Biochemist: The target is serine/threonine-protein kinase B from Peptoniphilus, possibly just one domain of it, and the starting design is a 74-residue minibinder.

Target: MQTHPHRGRLRDLRGRDFSKQTLVGADFSDADLSHAWFAESNLTGADFSRALLREANFRGANLTNADISGADLYGAVMEDAVLTGIKSDEYTRFFRLHCPETGAFIGYKRCFDHRLVTLYIPADARRSSATLPSCRADKAFVVSITDFEHMRRFDEAISLVDGDFVYRRGEMVYANNYNPDRWRDSTGGIHFWMTKEEAFRY

Starting binder: SSRLQGKLAEIKPKLQKWFDENPEAKGDTTAIANEMDIHIDALQKEIGVSQQEAYRYVIDVLDQIKDKEGFRLD

Computed backbone of the complex, before any changes:
């Protein structure tokens, strides 16, 4: 399947400030809105189809019935946005949950000293992600701790995010104050990535 | 405990059968994790071990069949 069927010439609206405006039904289709500001705007029914929305800021915006079909939301800020009736499709990128919605699975985390932690995320674990590859869970089991080439093994690893948080091989870890708000992705949780490559980059 | 060892002796052939019937799961860590979760849950419910102990036991059983390429979680 092709990623996006057509991305011809895009209207250049990069970095534009549309904050705190009434933009009901506005046509932003096929626009490059990377880094644009929409905070607290009324975007009810707005058309963002096929738009580039990378790192766009929708904090507190009303996106009721807006259309993000084919849009690219990498790094977009969605905190406190109203998403009721928002339309997306299979070509929308970085909007769906980045980890499995249900079931158990394996995740990865890079810790201090370049140690790779391999995590078993239980089927009953709460999990979420926003618009970036990073994910959060409320608990995990530490399967192994190694270097990235799996040449060395370790018993412990210290979290880069919380230096008091220690992963120990063969033990469960539990997130203190797991935050169920999907769109607040830098908050409480055991942070993990779905691939080693993704974990390495962070 | 003889109950625990008996349950683990049941789980091993079940995991082997599942892998034999699901060759497409080779290298699919999510599929493997979900199959293991069935047995992890059974250990907790039927034997009463802690969740952490159940994971350790089922991972040890998986390691007993590790000669089959692609059946590892890591």
């Amino acid at each position: 399947m092709q990623t996006h069927p057509h991305r011809g010439r895009l209207r250049d609206l990069r970095g534009r400030d549309f904050s705190k405006q009434t933009l009901v039904g506005a046509d932003f289709s096929d626009a490059d809105l990377s880094h644009a500001w929409f905070a607290e705007s009324n975007l009810t029914g707005a058309d963002f189809s096929r738009a580039l929305l990378r790192e766009a800021n929708f904090r507190g915006a009303n996106l009721t019935n807006a259309d993000i079909s084919g849009a690219d939301l990498y790094g977009a800020v969605m905190e406190d946005a109203v998403l009721t009736g928002i339309k997306s499709d299979e070509y929308t990128r970085f909007f769906r949950l980045h980890c499995p919605e249900t079931g158990a699975f394996i995740g990865y985390k890079r810790c201090f000293d370049h140690r790779l932690v391999t995590l078993y995320i239980p089927a009953d674990a709460r999990r979420s992600s926003a618009t970036l590859p990073s994910c959060r869970a409320d608990k995990a089991f530490v399967v192994s701790i190694t270097d990235f080439e799996h040449m060395r093994r370790f018993d412990e690893a210290i979290s880069l995010v919380d230096g008091d948080f220690v992963y120990r091989r063969g033990e469960m870890v539990y997130a203190n104050n797991y935050n169920p708000d999907r769109w607040r992705d830098s908050t409480g949780g055991i942070h993990f990535w779905m691939t080693k490559e993704e974990a390495f980059r962070y | 405990s003889s109950r625990l060892q008996g349950k683990l002796a049941e789980i091993k052939p079940k995991l082997q059968k599942w892998f034999d019937e699901n060759p497409e799961a080779k290298g699919d860590t999510t599929a493997i994790a979900n199959e293991m979760d069935i047995h992890i849950d059974a250990l907790q419910k039927e034997i009463g071990v802690s969740q952490q102990e159940a994971y350790r036991y089922v991972i040890d059983v998986l390691d007993q069949i590790k000669d089959k390429e692609g059946f590892r979680l890591d």

How do they fit together?

Structural biologist: All the structures and binding outcomes here are computed, not measured. Residues numbered above 100 are the target's, and the rest are the binder's.

The binder lays helices 3 and 4 across the target's strands and adjoining loops. On helix 3, Thr29, Ala33 and Asn34 cover the stretch from Ala104 to Ile106, while Ala33 and Ile40 meet Tyr120. On helix 4, Tyr55, Arg56 and Ile59 gather around Phe141, and Gln52 lies against Met172. The tail reaches Ile106 and Ser144. This design is our first baseline, and any step that improves on the baseline replaces it.

Biochemist: The first step is D37Q+L73F. Asp37 rests against Ala104, and Leu73, in the tail, against Ile106. What happens?

Structural biologist: The modelled interface improves, and both swaps enter the baseline. Gln37 reaches Ala123, hydrogen bonding to its backbone and to Tyr120. Phe73 stays on Ile106 and adds a backbone hydrogen bond to Tyr108. The longer, neutral amide plausibly suits this site, though the gain cannot be assigned to either swap alone.

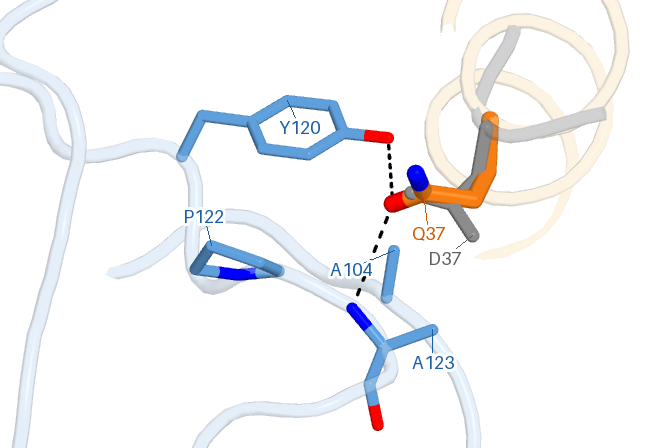
D37Q beside Ala104, Tyr120 and Ala123, with the old side chain gray, the new one orange and target residues blue. Here and below, any dashes link polar atoms that lie close in one sampled model; the text goes by what most predictions agree on, which may be fewer bonds.

Biochemist: Arg56 touches Phe141 and hydrogen bonds to the Gly170 backbone, while Phe73 has those Ile106 and Tyr108 contacts. What about R56L+F73W?

Structural biologist: Predicted affinity is about the same, so the baseline stays. Leu56 keeps the Phe141 contact without the hydrogen bond, and Trp73 additionally reaches Val143. Either that bond matters little, or the changes offset each other.

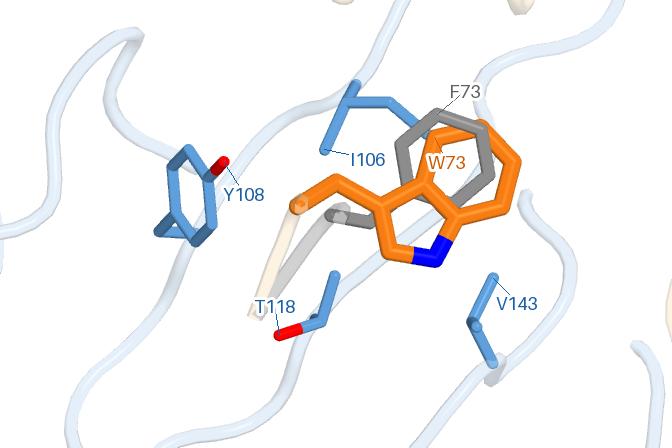
F73W with target residues Ile106, Tyr108, Thr118 and Val143.

Biochemist: Next is Q37D+Q51Y. Gln37 bonds to Tyr120 and Ala123, whereas Gln51 only grazes Pro122, Asp124, Lys139 and Met172.

Structural biologist: This variant is predicted to bind far more weakly, and it cannot be placed reliably on the target. Aspartate probably gives up glutamine's hydrogen bonds. However, the starting design docks with Asp37, so the bulky Tyr51 may share the blame.

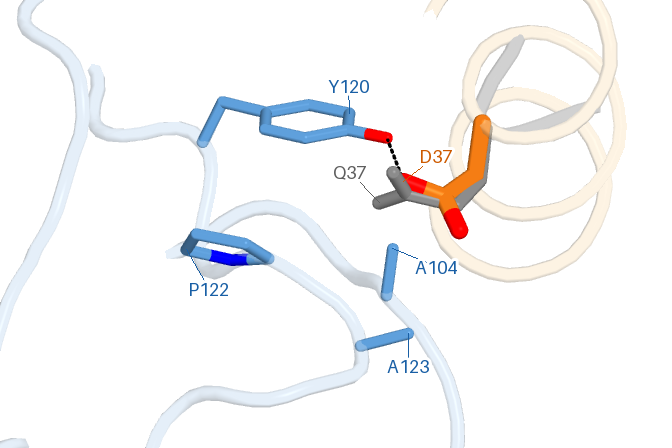
Q37D near the target's Ala104, Tyr120, Pro122 and Ala123.

Biochemist: Tyr55 sits among Tyr120, Pro122, Phe141 and Met172. How does Y55D fare?

Structural biologist: Predicted affinity is much lower, with no dependable arrangement of the complex. Those neighbours form a largely hydrophobic patch. Removing the ring and burying a charge there would likely cost both packing and favorable contact with water.

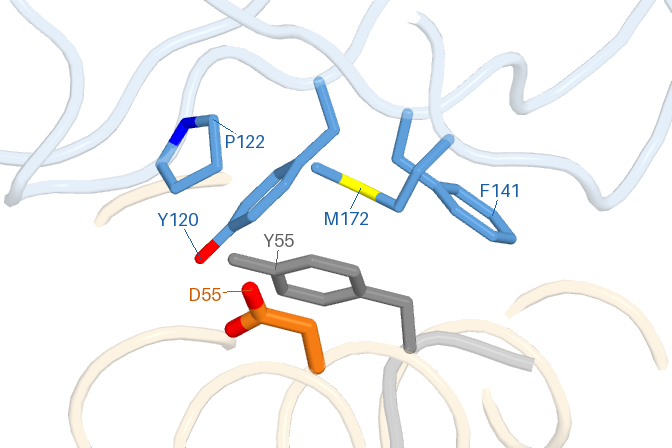
Y55D amid target residues Tyr120, Pro122, Phe141 and Met172.

Biochemist: M36Y+Y55R changes that same tyrosine together with Met36, which leans on Tyr120 from helix 3. What follows?

Structural biologist: The modelled interface deteriorates sharply, leaving no trustworthy contacts to inspect. That fits a patch that dislikes charge of either sign, although Tyr36 could also contribute.

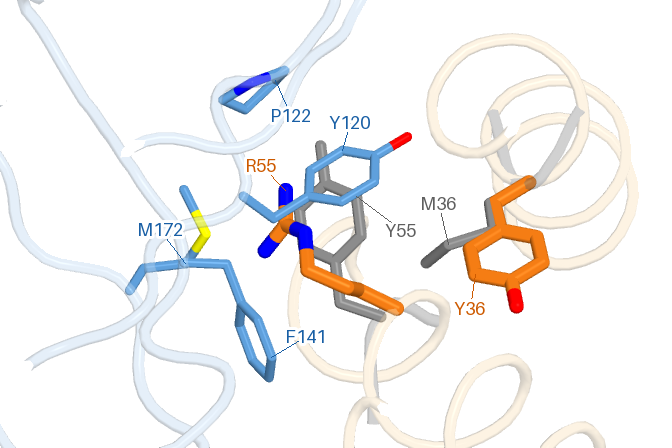
M36Y+Y55R, with the variant laid onto the earlier design's pose, near Tyr120, Pro122, Phe141 and Met172.

Biochemist: And Y55F, which takes the hydroxyl off the ring in that patch?

Structural biologist: It is predicted to bind far more tightly and becomes the baseline. Phe55 keeps the same neighbours. Elsewhere, Gln51 gains a hydrogen bond to Lys139, and Ile59 loses touch with Val143. This swap stands alone, so it earns the credit. The likely reason is that the patch gets its nonpolar partner without having to accommodate a polar hydroxyl.

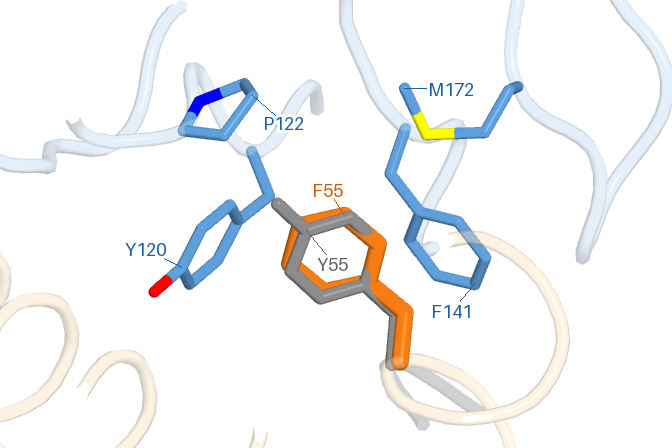
Y55F against the target's Tyr120, Pro122, Phe141 and Met172.

Biochemist: Asn34 touches Ala104 and hydrogen bonds to its backbone. The terminal Asp74 bonds through its own backbone to His150. What does N34V+D74Q do?

Structural biologist: Predicted affinity falls steeply. Val34 hardly reaches Ala104, and Gln74 lies against Ser144 without the His150 bond. Valine's side chain cannot hydrogen bond, and glutamine removes a negative charge near the target's Arg153. Either could matter.

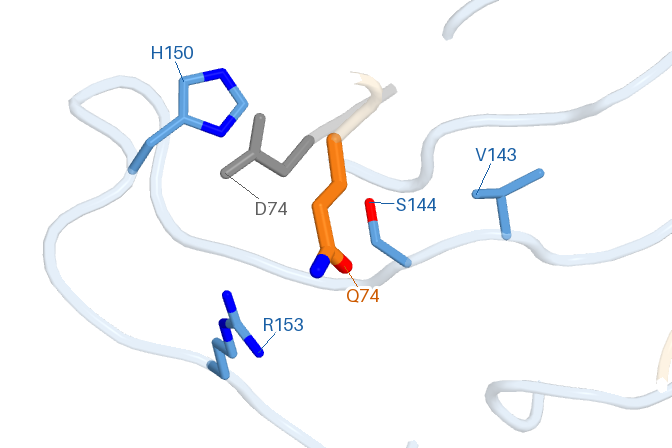
D74Q with target residues Val143, Ser144, His150 and Arg153.

Biochemist: Then comes A33W+F73M. Ala33 nestles against Ala104, Phe105 and Tyr120, and Phe73 now touches Ile106 and Val143.

Structural biologist: The modelled interface deteriorates greatly. Trp33 keeps a backbone bond to Tyr120 and reaches Val143, but leaves Ala104 and Phe105. Met73 only skims Val143. Asn34 also loses Ala104, and Met36 loses Tyr120, suggesting that the large indole displaces helix 3. The looser tail may add to the cost.

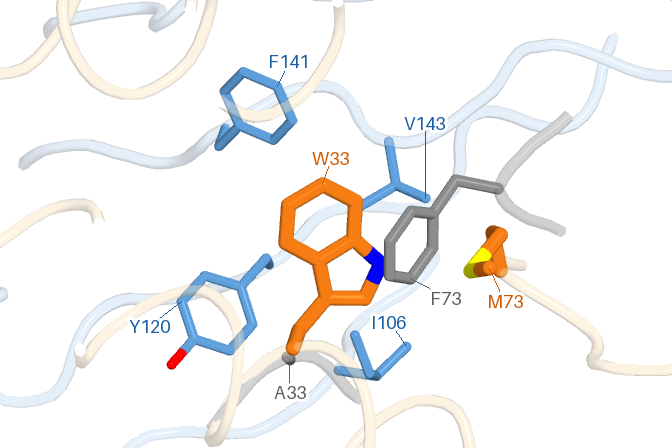
A33W+F73M, with the old binder laid onto the new pose, near Ile106, Tyr120, Phe141 and Val143.

Biochemist: What about T29W+N34Q? Thr29 contacts Ile106, and Asn34 has its bond to the Ala104 backbone.

Structural biologist: The design is predicted to bind much more weakly. Trp29 still meets Ile106, and helix 3 picks up some other contacts, but Gln34 loses the bond and scarcely touches Ala104. The amide may need asparagine's exact reach, though tryptophan's bulk is another possible cause.

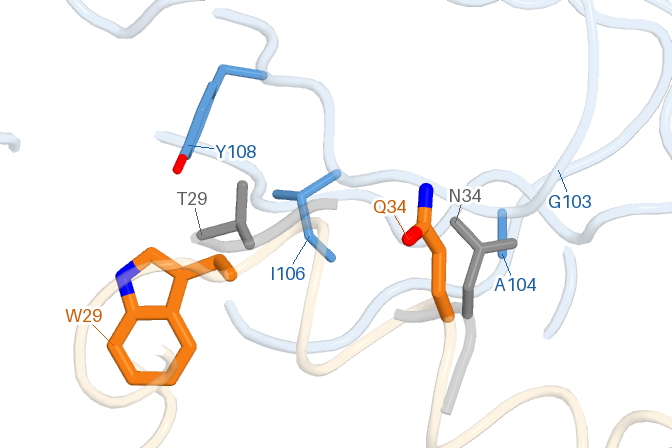
T29W+N34Q beside the target's Gly103, Ala104, Ile106 and Tyr108.

Biochemist: N34F+M36W puts aromatic rings where Asn34 meets Ala104 and Met36 meets Tyr120. How does that compare?

Structural biologist: Predicted affinity is far lower. Phe34 finds no lasting contact, while Trp36 stays on Tyr120. Extra packing by Gln51 and Ile59 does not compensate. Every replacement of Asn34 loses the Ala104 bond, which points to its importance, but each comes with a second swap.

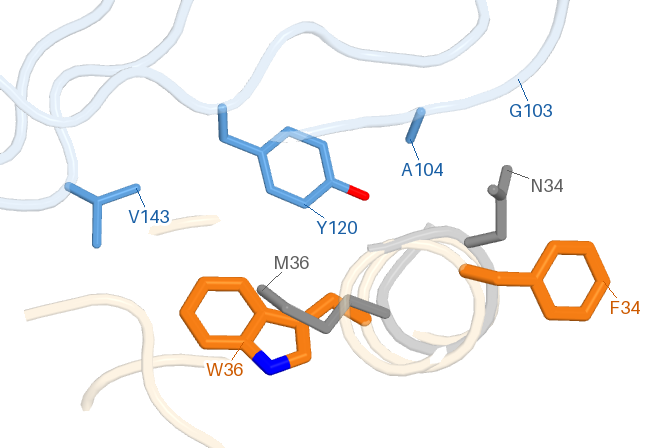
N34F+M36W with target residues Gly103, Ala104, Tyr120 and Val143.

Biochemist: Gln52 lies along Glu171 and Met172, bonding to the latter's backbone, and Phe73 covers Ile106 and Val143. What comes of Q52I+F73D?

Structural biologist: The modelled interface deteriorates severely, and no convincing placement emerges. Chemistry suggests possible causes: isoleucine cannot make glutamine's side-chain hydrogen bond, and aspartate brings charge to a nonpolar surface.

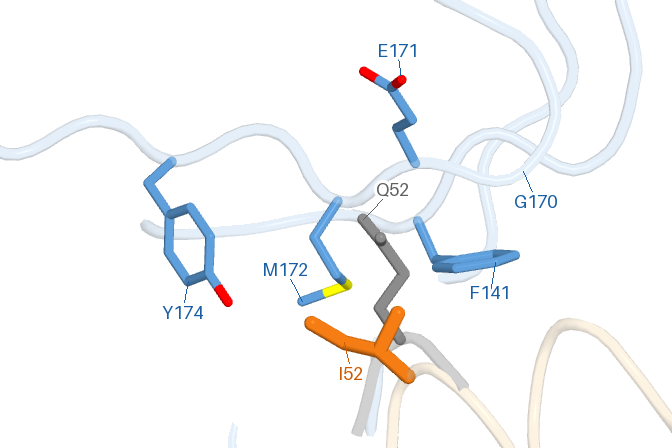
Q52I near the target's Phe141, Gly170, Glu171, Met172 and Tyr174.

Biochemist: F55I+F73L puts aliphatic side chains where Phe55 meets Tyr120, Pro122, Phe141 and Met172, and Phe73 meets Ile106 and Val143. How does that compare?

Structural biologist: Predicted affinity is higher, and both swaps carry forward. Ile55 touches just Tyr120 and Phe141. Leu73, the starting residue, keeps the tail's packing and regains the backbone bond to Tyr108. Gln51 now meets Pro122, while Gln52 and Ile59 meet Phe141. A smaller residue at 55 may let helix 4 settle closer, but its effect cannot be separated from the tail's.

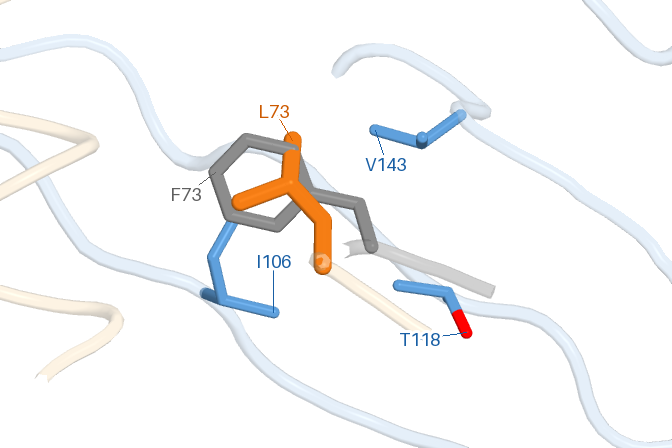
F73L with target residues Ile106, Thr118 and Val143.

Biochemist: On this baseline, Ala33 still faces Ala104, Phe105 and Tyr120. What does A33F do alone?

Structural biologist: It is predicted to bind more weakly. Phe33 adds contact with Ile106 but loses the backbone bond to Tyr120. Thr29 parts from Ile106, Asn34 loses its Ala104 bond, and Gln37 no longer touches Ala104. As with tryptophan, a large ring seems to disturb its neighbours' fit.

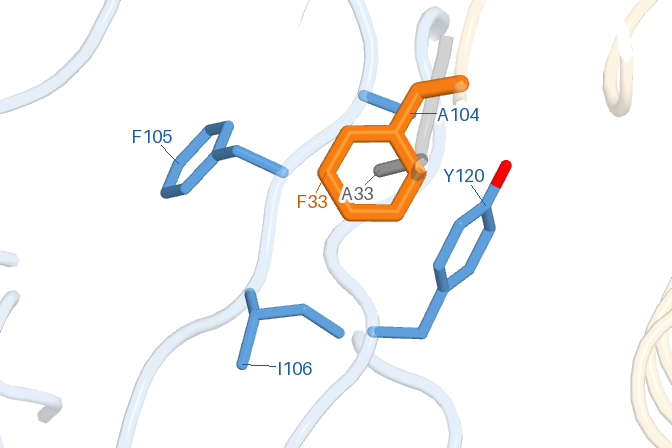
A33F among the target's Ala104, Phe105, Ile106 and Tyr120.

Biochemist: Next is Q52H+D74N. Gln52 touches Phe141 and Glu171 and bonds to Met172. Asp74 now touches Thr118, hydrogen bonds with Ser144, His150 and Lys196, and forms a salt bridge with Arg153.

Structural biologist: The modelled interface deteriorates. His52 stays against Phe141 and Met172 but bonds to the Gly170 backbone instead. Asn74 merely brushes Ser144. Losing the charge plausibly loosens the tail, although histidine may contribute too.

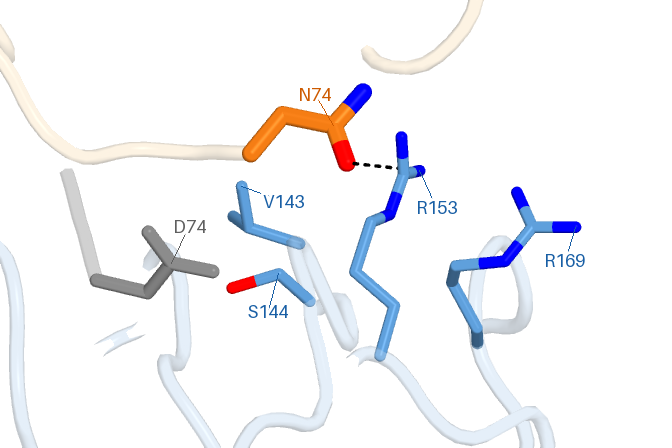
D74N, with the old binder laid onto the new pose, near Val143, Ser144, Arg153 and Arg169.

Biochemist: And E35Y+Q52E? Glu35 has no consistent target contact, while Gln52 engages Phe141, Glu171 and Met172.

Structural biologist: Predicted affinity is essentially unchanged, and the baseline stands. Tyr35 also stays clear of the target, and Glu52 preserves glutamine's contacts, including the Met172 backbone bond. Elsewhere, Asn34 gains Gly103 and Met36 loses Tyr120. Shape and hydrogen bonding may count for more than charge at 52.

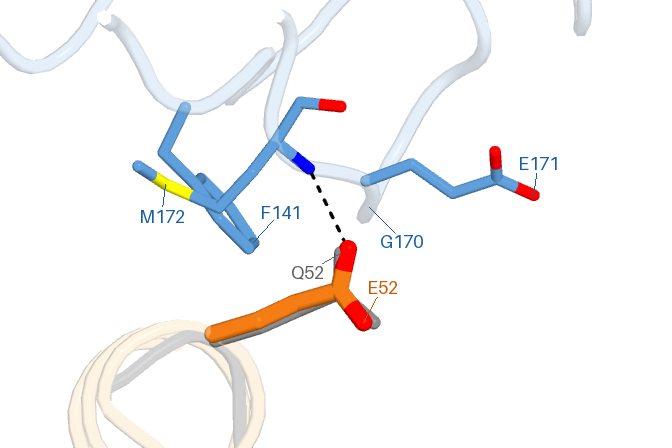
Q52E beside target residues Phe141, Gly170, Glu171 and Met172.

Biochemist: Gln37 touches Ala104 and bonds to Tyr120 and Ala123, while Leu73 rests on Ile106 and Val143. What happens with Q37M+L73S?

Structural biologist: The variant is predicted to bind far more weakly, and its position on the target is uncertain. Methionine lacks the amide, and serine offers little nonpolar surface, so both sites probably lose something.

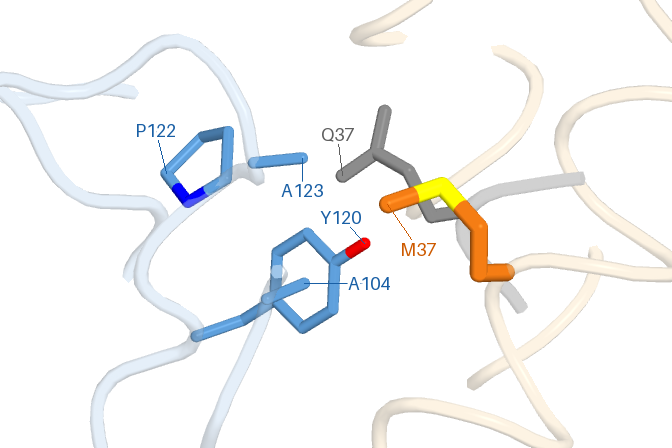
Q37M with the target's Ala104, Tyr120, Pro122 and Ala123.

Biochemist: Gln51 touches Pro122 and hydrogen bonds to Asp124 and Lys139. Ile55 sits on Tyr120 and Phe141. What about Q51E+I55F?

Structural biologist: Predicted affinity is lower. Glu51 makes a salt bridge with Lys139 and a hydrogen bond to Tyr174, but lies near the negative Asp124. Phe55 regains Pro122 and Met172, while Met36, Gln52 and Ile59 each lose some packing. Charge repulsion, the ring's bulk or both may outweigh the new contacts.

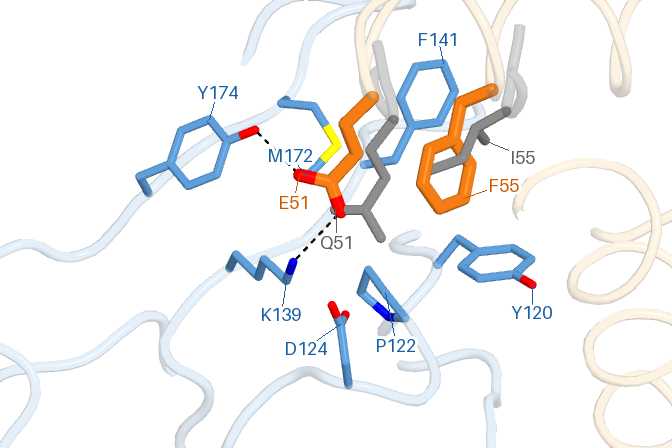
Q51E+I55F among target residues Tyr120, Asp124, Lys139, Phe141 and Tyr174.

Biochemist: Arg56 meets Phe141 and bonds to Gly170, and the tail's Arg72 lies near the similarly charged Arg153 and Lys196. How does R56K+R72H fare?

Structural biologist: It is predicted to bind about as tightly, so neither swap is kept. Lys56 retains Phe141 without the hydrogen bond, and His72 makes no persistent contact. Relief from repulsion may balance the lost bond, or both may be minor.

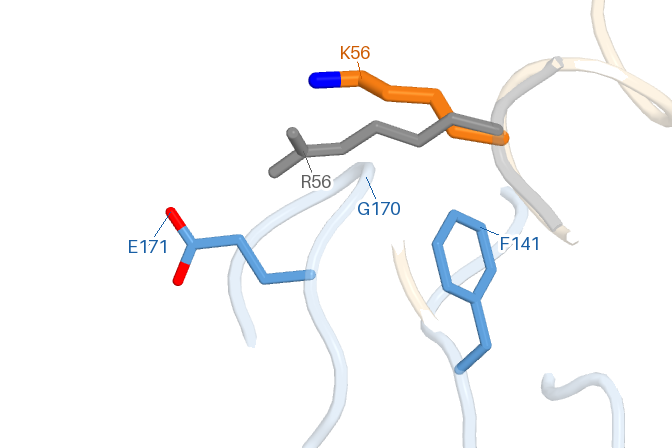
R56K beside the target's Phe141, Gly170 and Glu171.

Biochemist: Which design is best overall?

Structural biologist: The baseline reached with F55I+F73L. Because position 73 returns to leucine, it differs from the start only by D37Q+Y55I. It is predicted to bind far more tightly than the start, and its interface is modelled with confidence.

Final binder: SSRLQGKLAEIKPKLQKWFDENPEAKGDTTAIANEMQIHIDALQKEIGVSQQEAIRYVIDVLDQIKDKEGFRLD

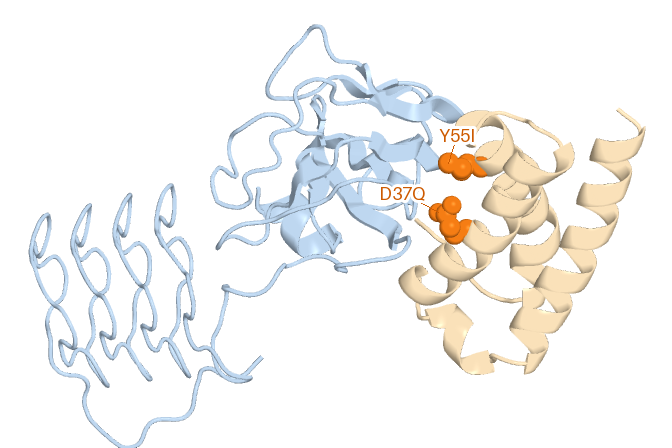
The whole final complex, with the target pale blue, the binder pale orange and side chains that differ from the start as orange spheres.

Biochemist: So what does this target want from a binder?

Structural biologist: The clearest lessons come from single swaps. The predictions favor a nonpolar side chain at binder position 55, against Tyr120 and Phe141. Phenylalanine does much better than tyrosine, and isoleucine appears in the best design. They also favor a small residue at 33, where alanine lets helix 3 lie close.

The paired swaps are less decisive, but they favor Asn34 for the Ala104 backbone, Gln37 for Tyr120 and Ala123, and glutamine or glutamate at 52 for the Met172 backbone. Neutral Gln51 seems to suit the opposite charges of Asp124 and Lys139. In the tail, they favor leucine or an aromatic residue at 73, over Ile106 and Val143, and Asp74 near Arg153. Positions 35, 56 and 72 appear more tolerant.

The changes to avoid, on these predictions, are charge at 55, bulky rings at 33, small polar or charged residues at 73, and swaps that sacrifice the hydrogen bonds at 34, 37 and 52.